Substitutions in an antibody Fv modelled against a cation transporter

The target was a cation transporter, possibly a single domain of it, with this sequence: MPYSTIHDLPEPVRHVLPEHAQEIFKAAFNSAYSEYGSESTAMRVAWAAVKKKYMKNTEGHWVIHTQPKK

The starting binder was an antibody Fv: VH: QVQLVQSGPEVKKPGTSMKISCKASGFTFDDASTQWVRQARGQRLEWIGWIFNELGFRNYAQKFQERVTITRDMSTSTAYMELSSLRSEDTAVYYCAATVGLLPAFLYWGQGTLVTVSS VL: DIQMTQSPSSLSASVGDRVTITCRASQSVRKNLNWYQQKPGRAPKLLIYAASNLQSGVPSRFSGSGSGTDFTLTISSLQPEDFATYYCQQSYSDPETFGQGTKLEIK

Predicted structure:
């Protein structure tokens, strides 16, 4: 289902990601769902989009990273 | 080589629970969703639900919502499906499958687990 | 839920025949329609995804077409190893649903 605001995102997403990462997730999810119609696929695409900008640190928190894309 | 290896067959009495494991190898478990379906003898495949392995986010078919729990263990690349309050109608072969990347289809399949529920 | 209906339920054909199996959705699934082959005692195997895309390693005699509600799987020249049951699956919306299957028997 497409999400109107980050407050509509599933609890696992809202619980672990900072708000900017949640906005990335929401935008990528909505775009992928519109294209593919599959929630499972849209979830995977949205998470991949988040991981381009964010990484999990040694303390388990998601933070922005600057490493090369490939 | 890509594999999904499921736990062995089970014979259960009505009212009990069963739990099937699905161990993945040969692909990145984190980036995949694990799908669960079943097939009763002579019947079509019936979708149960999925888990996105990285986040643990789950979605279940309404028919199973009250009785199914899908989980995973990231350290062993293993997904699990537990079905409670078993009935004879739950007798089926249960499959796990993986969806990866942009592919909306069930690309990799486990070998199946026969669960027999009889009184 | 989106119901998927396959036709025919079963058929017999000879090696070398062209075989066509159809799948109809109760409402549009756009191109989010997949085809699987299942042999007795085995897990399904993906043949076609997104209506018309041939999965890697699947022989080119298999092809798919359609969009919206009406879809077709074609085997252009049937081989002995193609006896199996074929299922369509919509992957457009949860719950993802499968057709009832088409059992293909080789004469």
């Amino acid at each position: 289902m497409p999400y109107s605001t980050i407050h509509d995102l599933p609890e696992p997403v809202r619980h672990v990601l900072p708000e900017h990462a949640q906005e990335i997730f929401k935008a990528a999810f909505n775009s992928a769902y519109s294209e593919y119609g599959s929630e499972s696929t849209a979830m995977r695409v949205a998470w991949a989009a988040v991981k381009k900008k964010y990484m999990k640190n040694t303390e388990g928190h998601w933070v922005i990273h600057t490493q090369p894309k490939k | 080589q890509v594999q999904l290896v499921q736990s062995g067959p089970e014979v259960k009495k009505p009212g009990t629970s069963m739990k099937i494991s699905c161990k993945a190898s040969g692909f990145t478990f984190d980036d995949a969703s694990t799908q669960w379906v079943r097939q009763a003898r002579g019947q079509r495949l019936e979708w149960i639900g999925w888990i996105f392995n990285e986040l643990g986010f789950r979605n279940y078919a309404q028919k199973f919502q009250e009785r199914v729990t899908i989980t995973r263990d990231m350290s062993t690349s293993t997904a699990y499906m537990e079905l409670s309050s078993l009935r004879s109608e739950d007798t089926a072969v249960y499959y796990c499958a993986a969806t990866v990347g942009l592919l909306p289809a069930f690309l990799y399949w486990g070998q199946g687990t026969l669960v027999t529920v009889s009184s | 839920d989106i119901q998927m209906t396959q036709s025919p339920s079963s058929l017999s054909a000879s090696v070398g025949d062209r075989v066509t199996i159809t799948c109809r959705a109760s409402q549009s699934v756009r191109k989010n329609l997949n085809w699987y082959q299942q042999k007795p005692g085995r897990a399904p195997k993906l043949l076609i995804y997104a209506a018309s895309n041939l999965q890697s390693g699947v022989p080119s005699r298999f092809s798919g077409s359609g969009s919206g509600t009406d879809f077709t799987l074609t085997i252009s020249s049937l081989q002995p190893e193609d006896f199996a049951t074929y299922y369509c699956q919509q992957s457009y919306s949860d719950p993802e649903t499968f057709g009832q299957g088409t059992k293909l028997e080789i004469k």

The site was mostly helical, running from target Ser34 to Lys51 with a short loop at Gly37 and Ser38, and taking in a patch around Pro10 and Pro12. CDR-H2 lay against Glu39, Ser40, Met43, Arg44 and Trp47, CDR-H1 and CDR-H3 supplied mainly polar contacts, and the light chain met the region around Tyr36.

Numbering is sequential along each chain. Binder residues are marked VH or VL, and unmarked residues belong to the target. All structures and binding outcomes here were computed, and none came from an assay. Each variant was built on and compared with the incumbent, the best design up to that point.

The first variant combined VH Leu55→Phe, at a CDR-H2 residue resting on Trp47, with VH Leu103→Val, at a CDR-H3 residue whose backbone hydrogen-bonded to Arg44. The pair was predicted to be tolerated, and the starting design remained the incumbent. The phenylalanine added Pro12, Val13 and Val16 to its contacts, but the valine only grazed Arg44, and VH Asn59 lost its hydrogen bond to Glu39. Gains and losses may have cancelled.

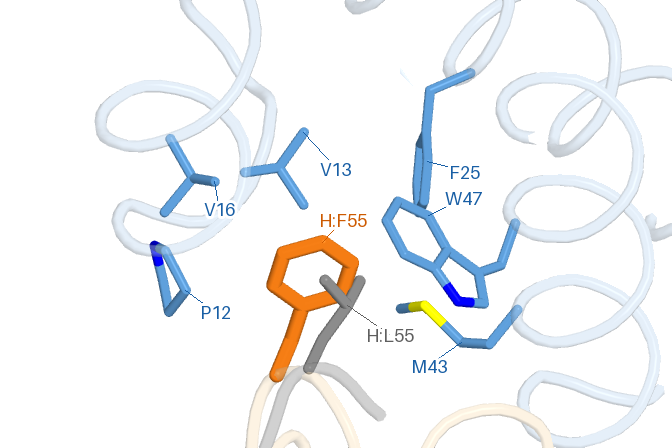
VH Leu55→Phe near Pro12, Val13, Val16 and Trp47, with the old side chain gray, the new one orange and target residues blue. Each close-up shows one of several predicted models, with close polar atoms joined by dashes; the description keeps to bonds found in a majority of the models.

VH Asp31→Glu lengthened a CDR-H1 side chain that formed a salt bridge with Lys51, while VL Asp94→Thr removed a CDR-L3 charge close to the similarly charged Glu39. Computed binding stayed about level, and neither was kept. The salt bridge disappeared and the threonine hardly met Glu39, so relief of a repulsion perhaps offset the loss of an attraction.

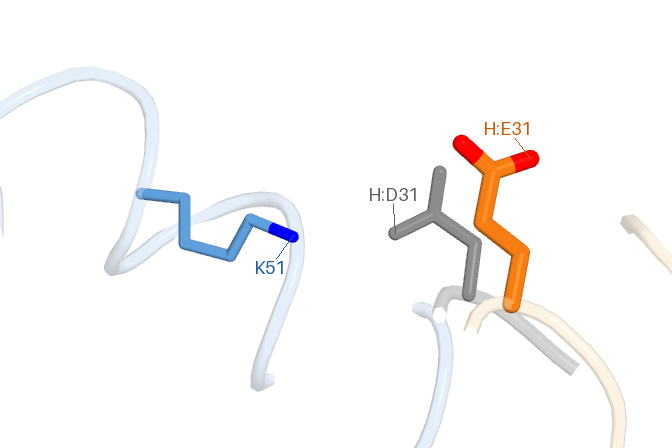
VH Asp31→Glu with Lys51.

VH Ser33→Lys replaced a hydrogen-bond partner of Ser40, and VH Trp50→Arg replaced a ring lying on Glu39 and Ser40. Predicted binding was little changed, so the incumbent stayed. The Fv, however, took a different pose, with the lysine making no stable contact and the arginine near the positive Lys26. This variant therefore said little about what the original interface could accept.

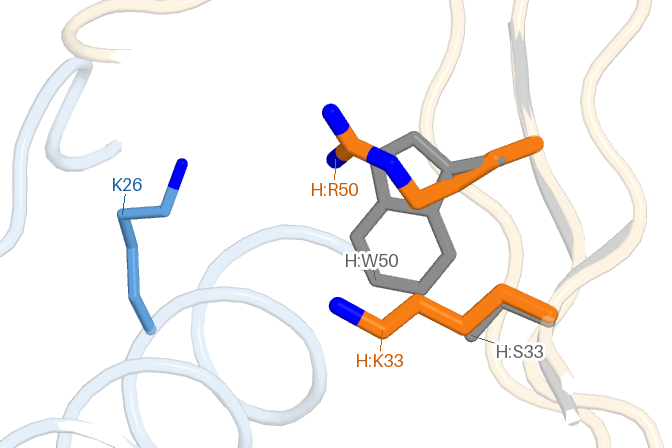
VH Trp50→Arg and VH Ser33→Lys with Lys26, the old binder laid onto the new pose.

Next came VH Pro104→Phe, where the proline only brushed Thr41, and VL Asn32→Trp, where the asparagine hydrogen-bonded to the backbone of Tyr36. This variant was predicted to bind worse. Both rings packed on Tyr36, the phenylalanine also reached Thr41 and Val45, and the light chain gained hydrogen bonds. Yet VH Ser33 and VH Thr99 lost their bonds to Ser40, and VH Leu102 left Tyr36. The added bulk may have displaced the heavy chain.

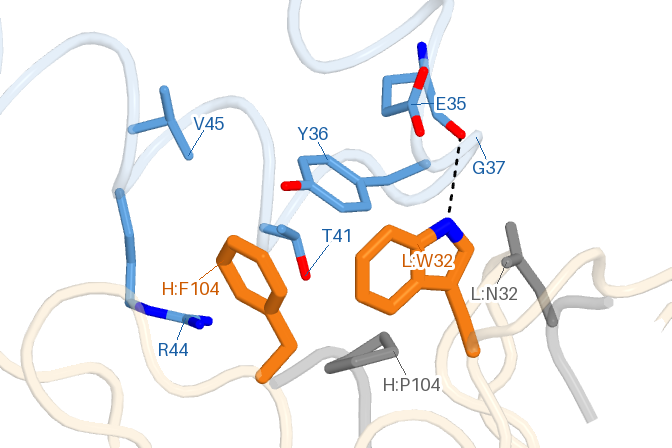
VH Pro104→Phe and VL Asn32→Trp with Tyr36, Thr41 and Val45.

VH Ser33→Thr added a methyl group beside Ser40, and VH Leu102→Glu put a carboxylate where leucine had packed on Tyr36. Computed binding went up, and this variant became the incumbent. The threonine packed on Ser40 and hydrogen-bonded to Arg44, while the glutamate hydrogen-bonded to Tyr36. VL Tyr92 gained a backbone-to-backbone bond with Ser38, though VH Thr99 lost its bond to Ser40. Threonine can both pack and bond, and a carboxylate suits a tyrosine hydroxyl, so either substitution could have contributed.

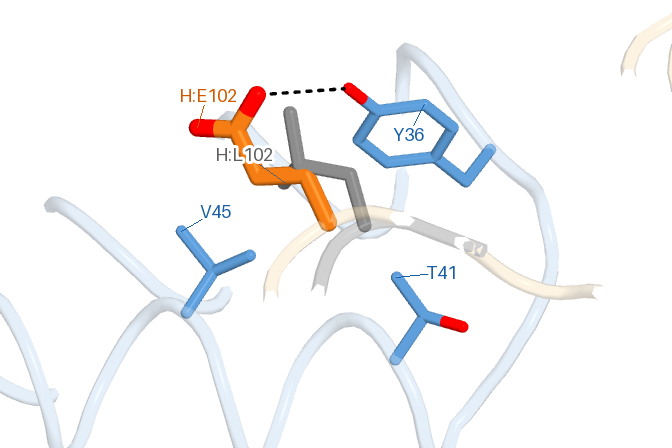
VH Leu102→Glu with Tyr36, Thr41 and Val45.

VH Val100→Pro altered a residue at the fringe of Arg44, and VL Tyr92→His altered one that covered Tyr36 and Gly37. Together they were predicted to weaken binding. Histidine kept the Ser38 bond and bonded to the Tyr36 backbone, but gave up the packing. Despite some new packing elsewhere, the hydrogen bonds from VH Thr99 to Arg44 and VH Glu102 to Tyr36 were lost. The smaller ring, or a proline reshaping CDR-H3, could have been responsible.

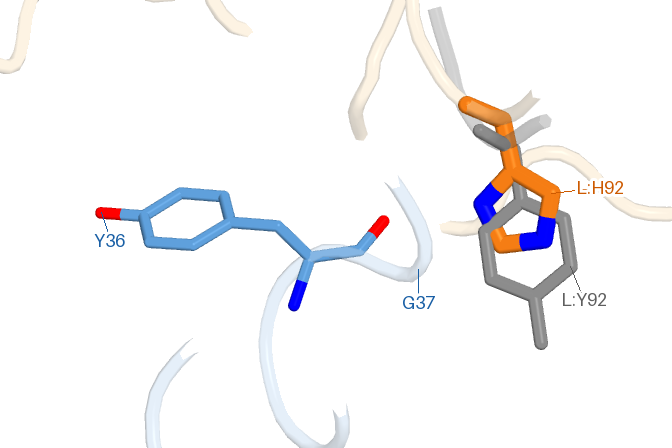
VL Tyr92→His with Tyr36 and Gly37.

VH Thr33→Asn, VH Trp50→Gly and VH Phe52→Trp changed neighbouring residues that together covered Glu39, Ser40, Met43, Arg44 and Trp47. The combination was predicted to be severely damaging. No reliable pose emerged, leaving no contacts to interpret and no way to apportion the loss.

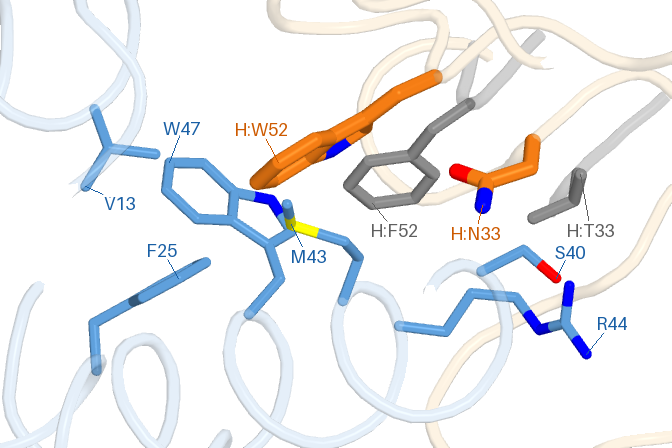
VH Phe52→Trp and VH Thr33→Asn with Ser40, Met43, Arg44 and Trp47.

Another variant rearranged charges through VH Glu54→Lys, against Trp47, VH Glu102→Ile, at the hydrogen bond to Tyr36, and VH Leu103→Glu, at the backbone bond to Arg44. Computed binding went down. Each position kept its partner, although isoleucine could only pack on Tyr36. The lost bond may have mattered, as may a lysine added near the positive Arg44 and Lys51.

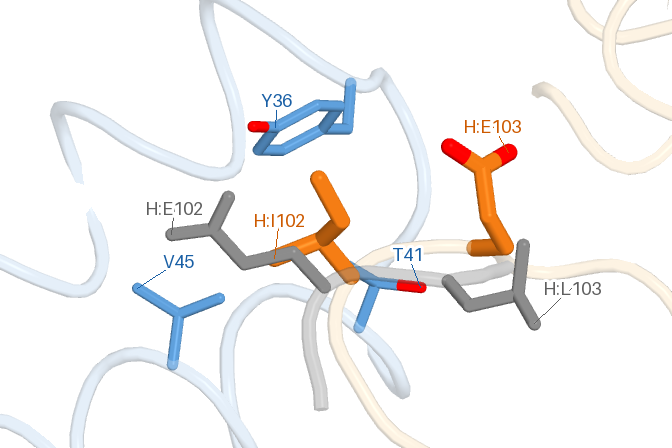
VH Glu102→Ile and VH Leu103→Glu with Tyr36, Thr41 and Val45.

VH Asp31→Glu, at the Lys51 salt bridge, was then paired with VL Tyr92→Pro, at the ring over Tyr36 and Gly37. The result was predicted to bind worse. This time the salt bridge survived. Proline retained Gly37 and the Ser38 backbone bond but no longer packed on Tyr36, which made the missing ring the likelier cause.

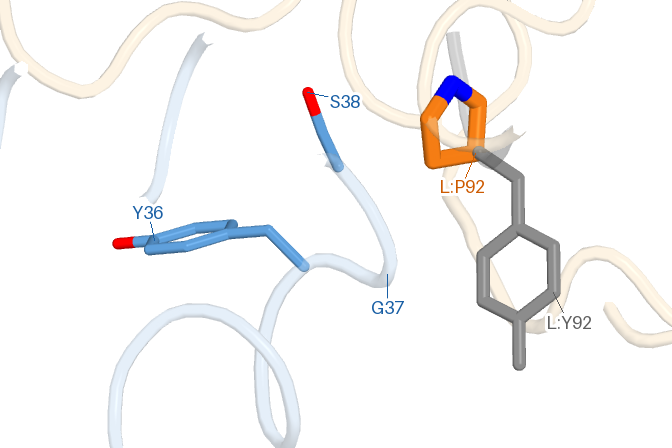
VL Tyr92→Pro with Tyr36, Gly37 and Ser38.

VH Glu102→Arg reversed the charge of the residue bonded to Tyr36, and VH Leu103→Val shortened its neighbour beside Arg44. Computed binding held roughly steady, and the incumbent was retained. Arginine packed on Val45 instead, and valine kept the backbone bond to Arg44. A negative charge at VH 102 thus appeared dispensable, perhaps because other packing could compensate.

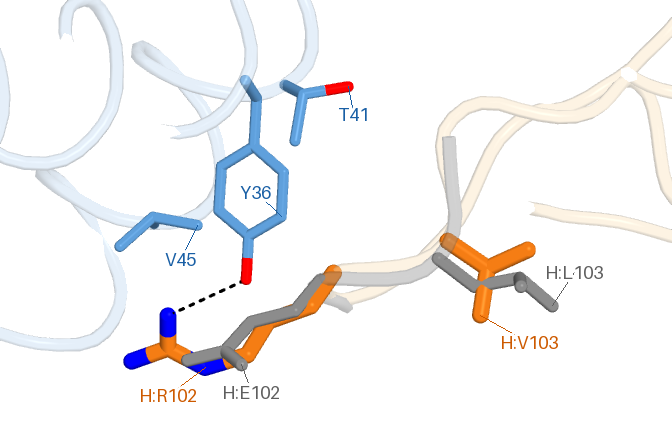
VH Glu102→Arg and VH Leu103→Val with Tyr36, Thr41 and Val45.

VH Gly101→Phe placed a ring on a CDR-H3 residue that bonded to Arg44 through its backbone. It was predicted to be damaging. That bond persisted, but the ring found no packing partner, and VH Glu102 lost its bond to Tyr36. Glycine permits backbone angles that other residues resist, and the loop may have needed that freedom.

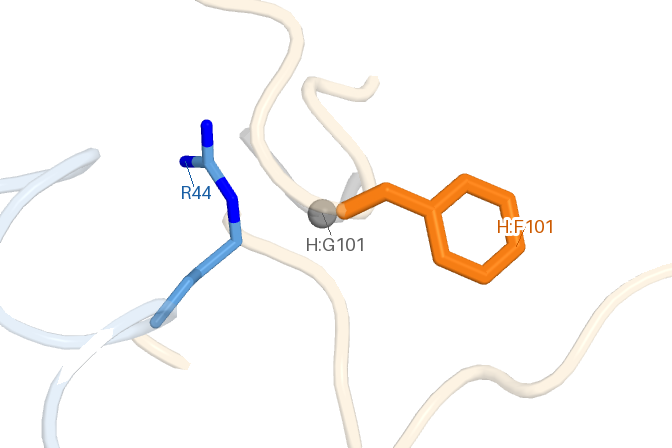
VH Gly101→Phe with Arg44.

VL Tyr92→Trp enlarged the ring on Tyr36 and Gly37, at a residue also bonded to the Ser38 backbone. The substitution was predicted to strengthen binding and entered the incumbent. Tryptophan packed on the same residues, although the Ser38 bond was gone. Its broader face probably covered the tyrosine and the flat glycine surface better, consistent with the poorer predictions for the histidine and proline variants.

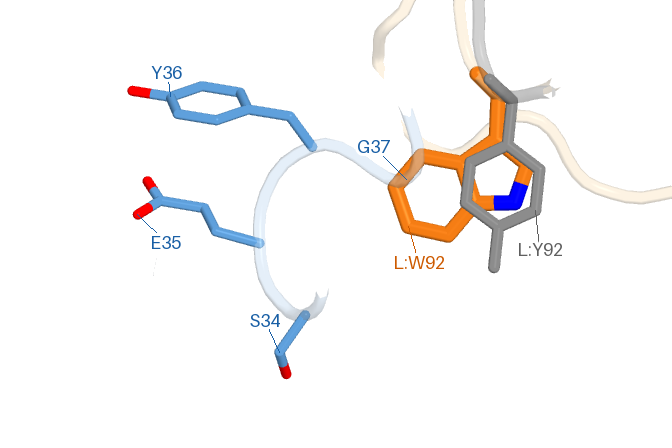
VL Tyr92→Trp with Glu35, Tyr36 and Gly37.

VH Glu54→Phe changed a residue packed on Trp47, and VL Ser93→Asn changed one scarcely in contact with Gly37. Computed binding fell. Phenylalanine reached Trp62 as well as Trp47, and asparagine remained peripheral. The contacts did not explain the decline, although both replacements tried for VH Glu54 had removed a negative charge facing a positive region.

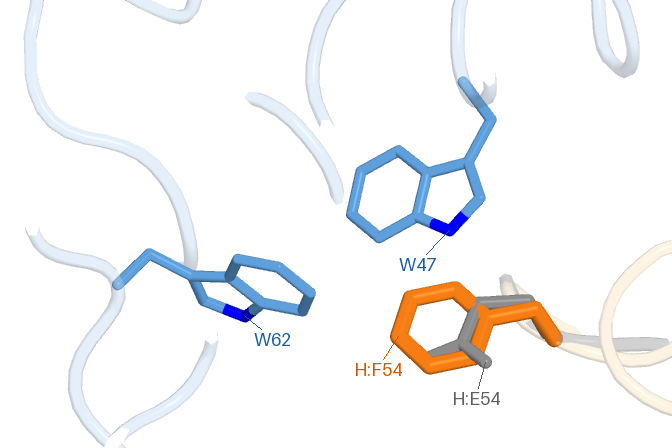
VH Glu54→Phe with Trp47 and Trp62.

VH Thr33→Gln lengthened the side chain against Ser40 and Arg44, while VL Glu96→Ser shortened one at the edge of Ser38. The pair was predicted to weaken binding. Glutamine both bonded to and packed on Ser40 and Arg44, and the serine lost touch with the target. However, VH Trp50 came off Glu39 and VH Phe52 off Arg44, suggesting that glutamine crowded its aromatic neighbours.

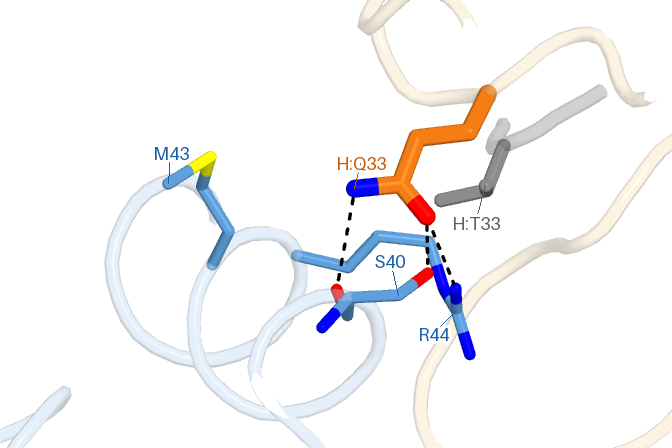
VH Thr33→Gln with Ser40, Met43 and Arg44.

VH Trp50→Ala, made alone, removed the ring over Glu39 and Ser40. Computed binding dropped sharply. Alanine made no lasting contact, VH Thr33 stopped packing on Ser40, and VH Glu102 lost its bond to Tyr36. The tryptophan seemed to seat the whole interface in this pose, which would also fit the collapse of the variant with glycine there.

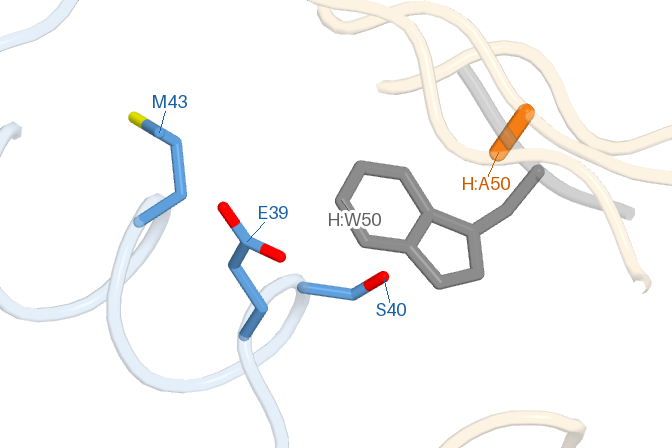
VH Trp50→Ala with Glu39, Ser40 and Met43.

VH Gly101→Gln, at the backbone bond to Arg44, came with VL Arg30→Ser, at a CDR-L1 residue by then only skimming Ser34. This variant was predicted to bind worse. Glutamine kept the backbone bond without adding anything, and the serine had no stable contact. The result agreed with a preference for glycine, though the lost arginine might have contributed.

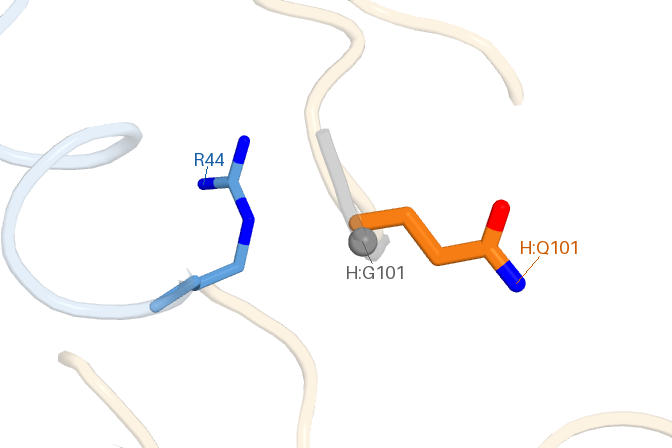
VH Gly101→Gln with Arg44.

VH Ala32→Ser changed a residue marginally touching Arg44, VH Thr99→Ser one hydrogen-bonded to Arg44, and VL Asn32→Gln one bonded to the Tyr36 backbone. The set was predicted to be advantageous and was carried into a new incumbent. Both serines only grazed Arg44, the glutamine packed on Tyr36, and VL Glu96 gained a hydrogen bond to Ser38. A closer light-chain fit was a plausible reason, but no substitution was tested alone.

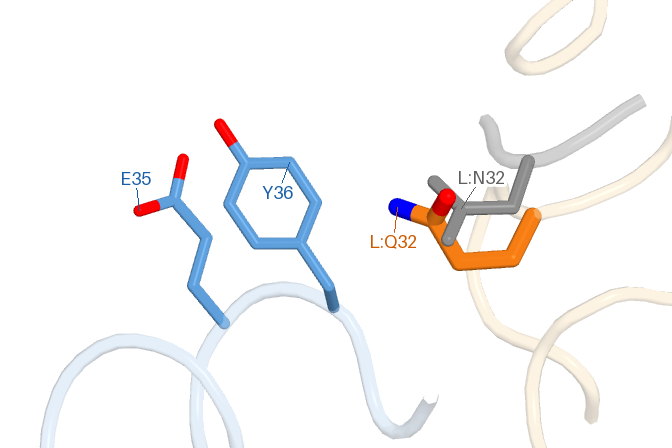
VL Asn32→Gln with Glu35 and Tyr36.

That incumbent was the best design overall, carrying VH Ala32→Ser, VH Ser33→Thr, VH Thr99→Ser, VH Leu102→Glu, VL Asn32→Gln and VL Tyr92→Trp. It was predicted to bind far better than the start, with moderate confidence in the modelled interface.

Its sequence was: VH: QVQLVQSGPEVKKPGTSMKISCKASGFTFDDSTTQWVRQARGQRLEWIGWIFNELGFRNYAQKFQERVTITRDMSTSTAYMELSSLRSEDTAVYYCAASVGELPAFLYWGQGTLVTVSS VL: DIQMTQSPSSLSASVGDRVTITCRASQSVRKQLNWYQQKPGRAPKLLIYAASNLQSGVPSRFSGSGSGTDFTLTISSLQPEDFATYYCQQSWSDPETFGQGTKLEIK

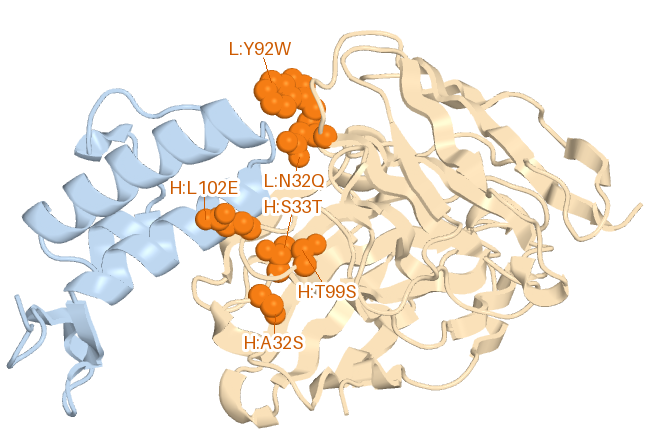
The final complex, with the target pale blue, the binder pale orange and side chains that differ from the start as orange spheres.

The predictions favored large aromatic residues at two places, VH Trp50 over Glu39 and Ser40 and VL Trp92 over Tyr36 and Gly37, and glycine at VH 101 beside Arg44. Single substitutions supported each. VH Phe52, VH Leu55 and VH Phe57 completed the hydrophobic cover around Met43 and Trp47. On less direct evidence, the predictions favored a compact threonine at VH 33 against Ser40 and Arg44, glutamine at VL 32 against Tyr36, and keeping VH Asp31 and VH Glu54 near Lys51 and Trp47. VH 102 accepted a long charged side chain, with glutamate bonding to Tyr36, and VH 103 accepted leucine or valine.

The predictions argued against small residues at VH 50 or VL 92, a side chain at VH 101, and extra bulk that displaced neighbours. New contacts often failed to raise computed binding, especially when established ones were lost.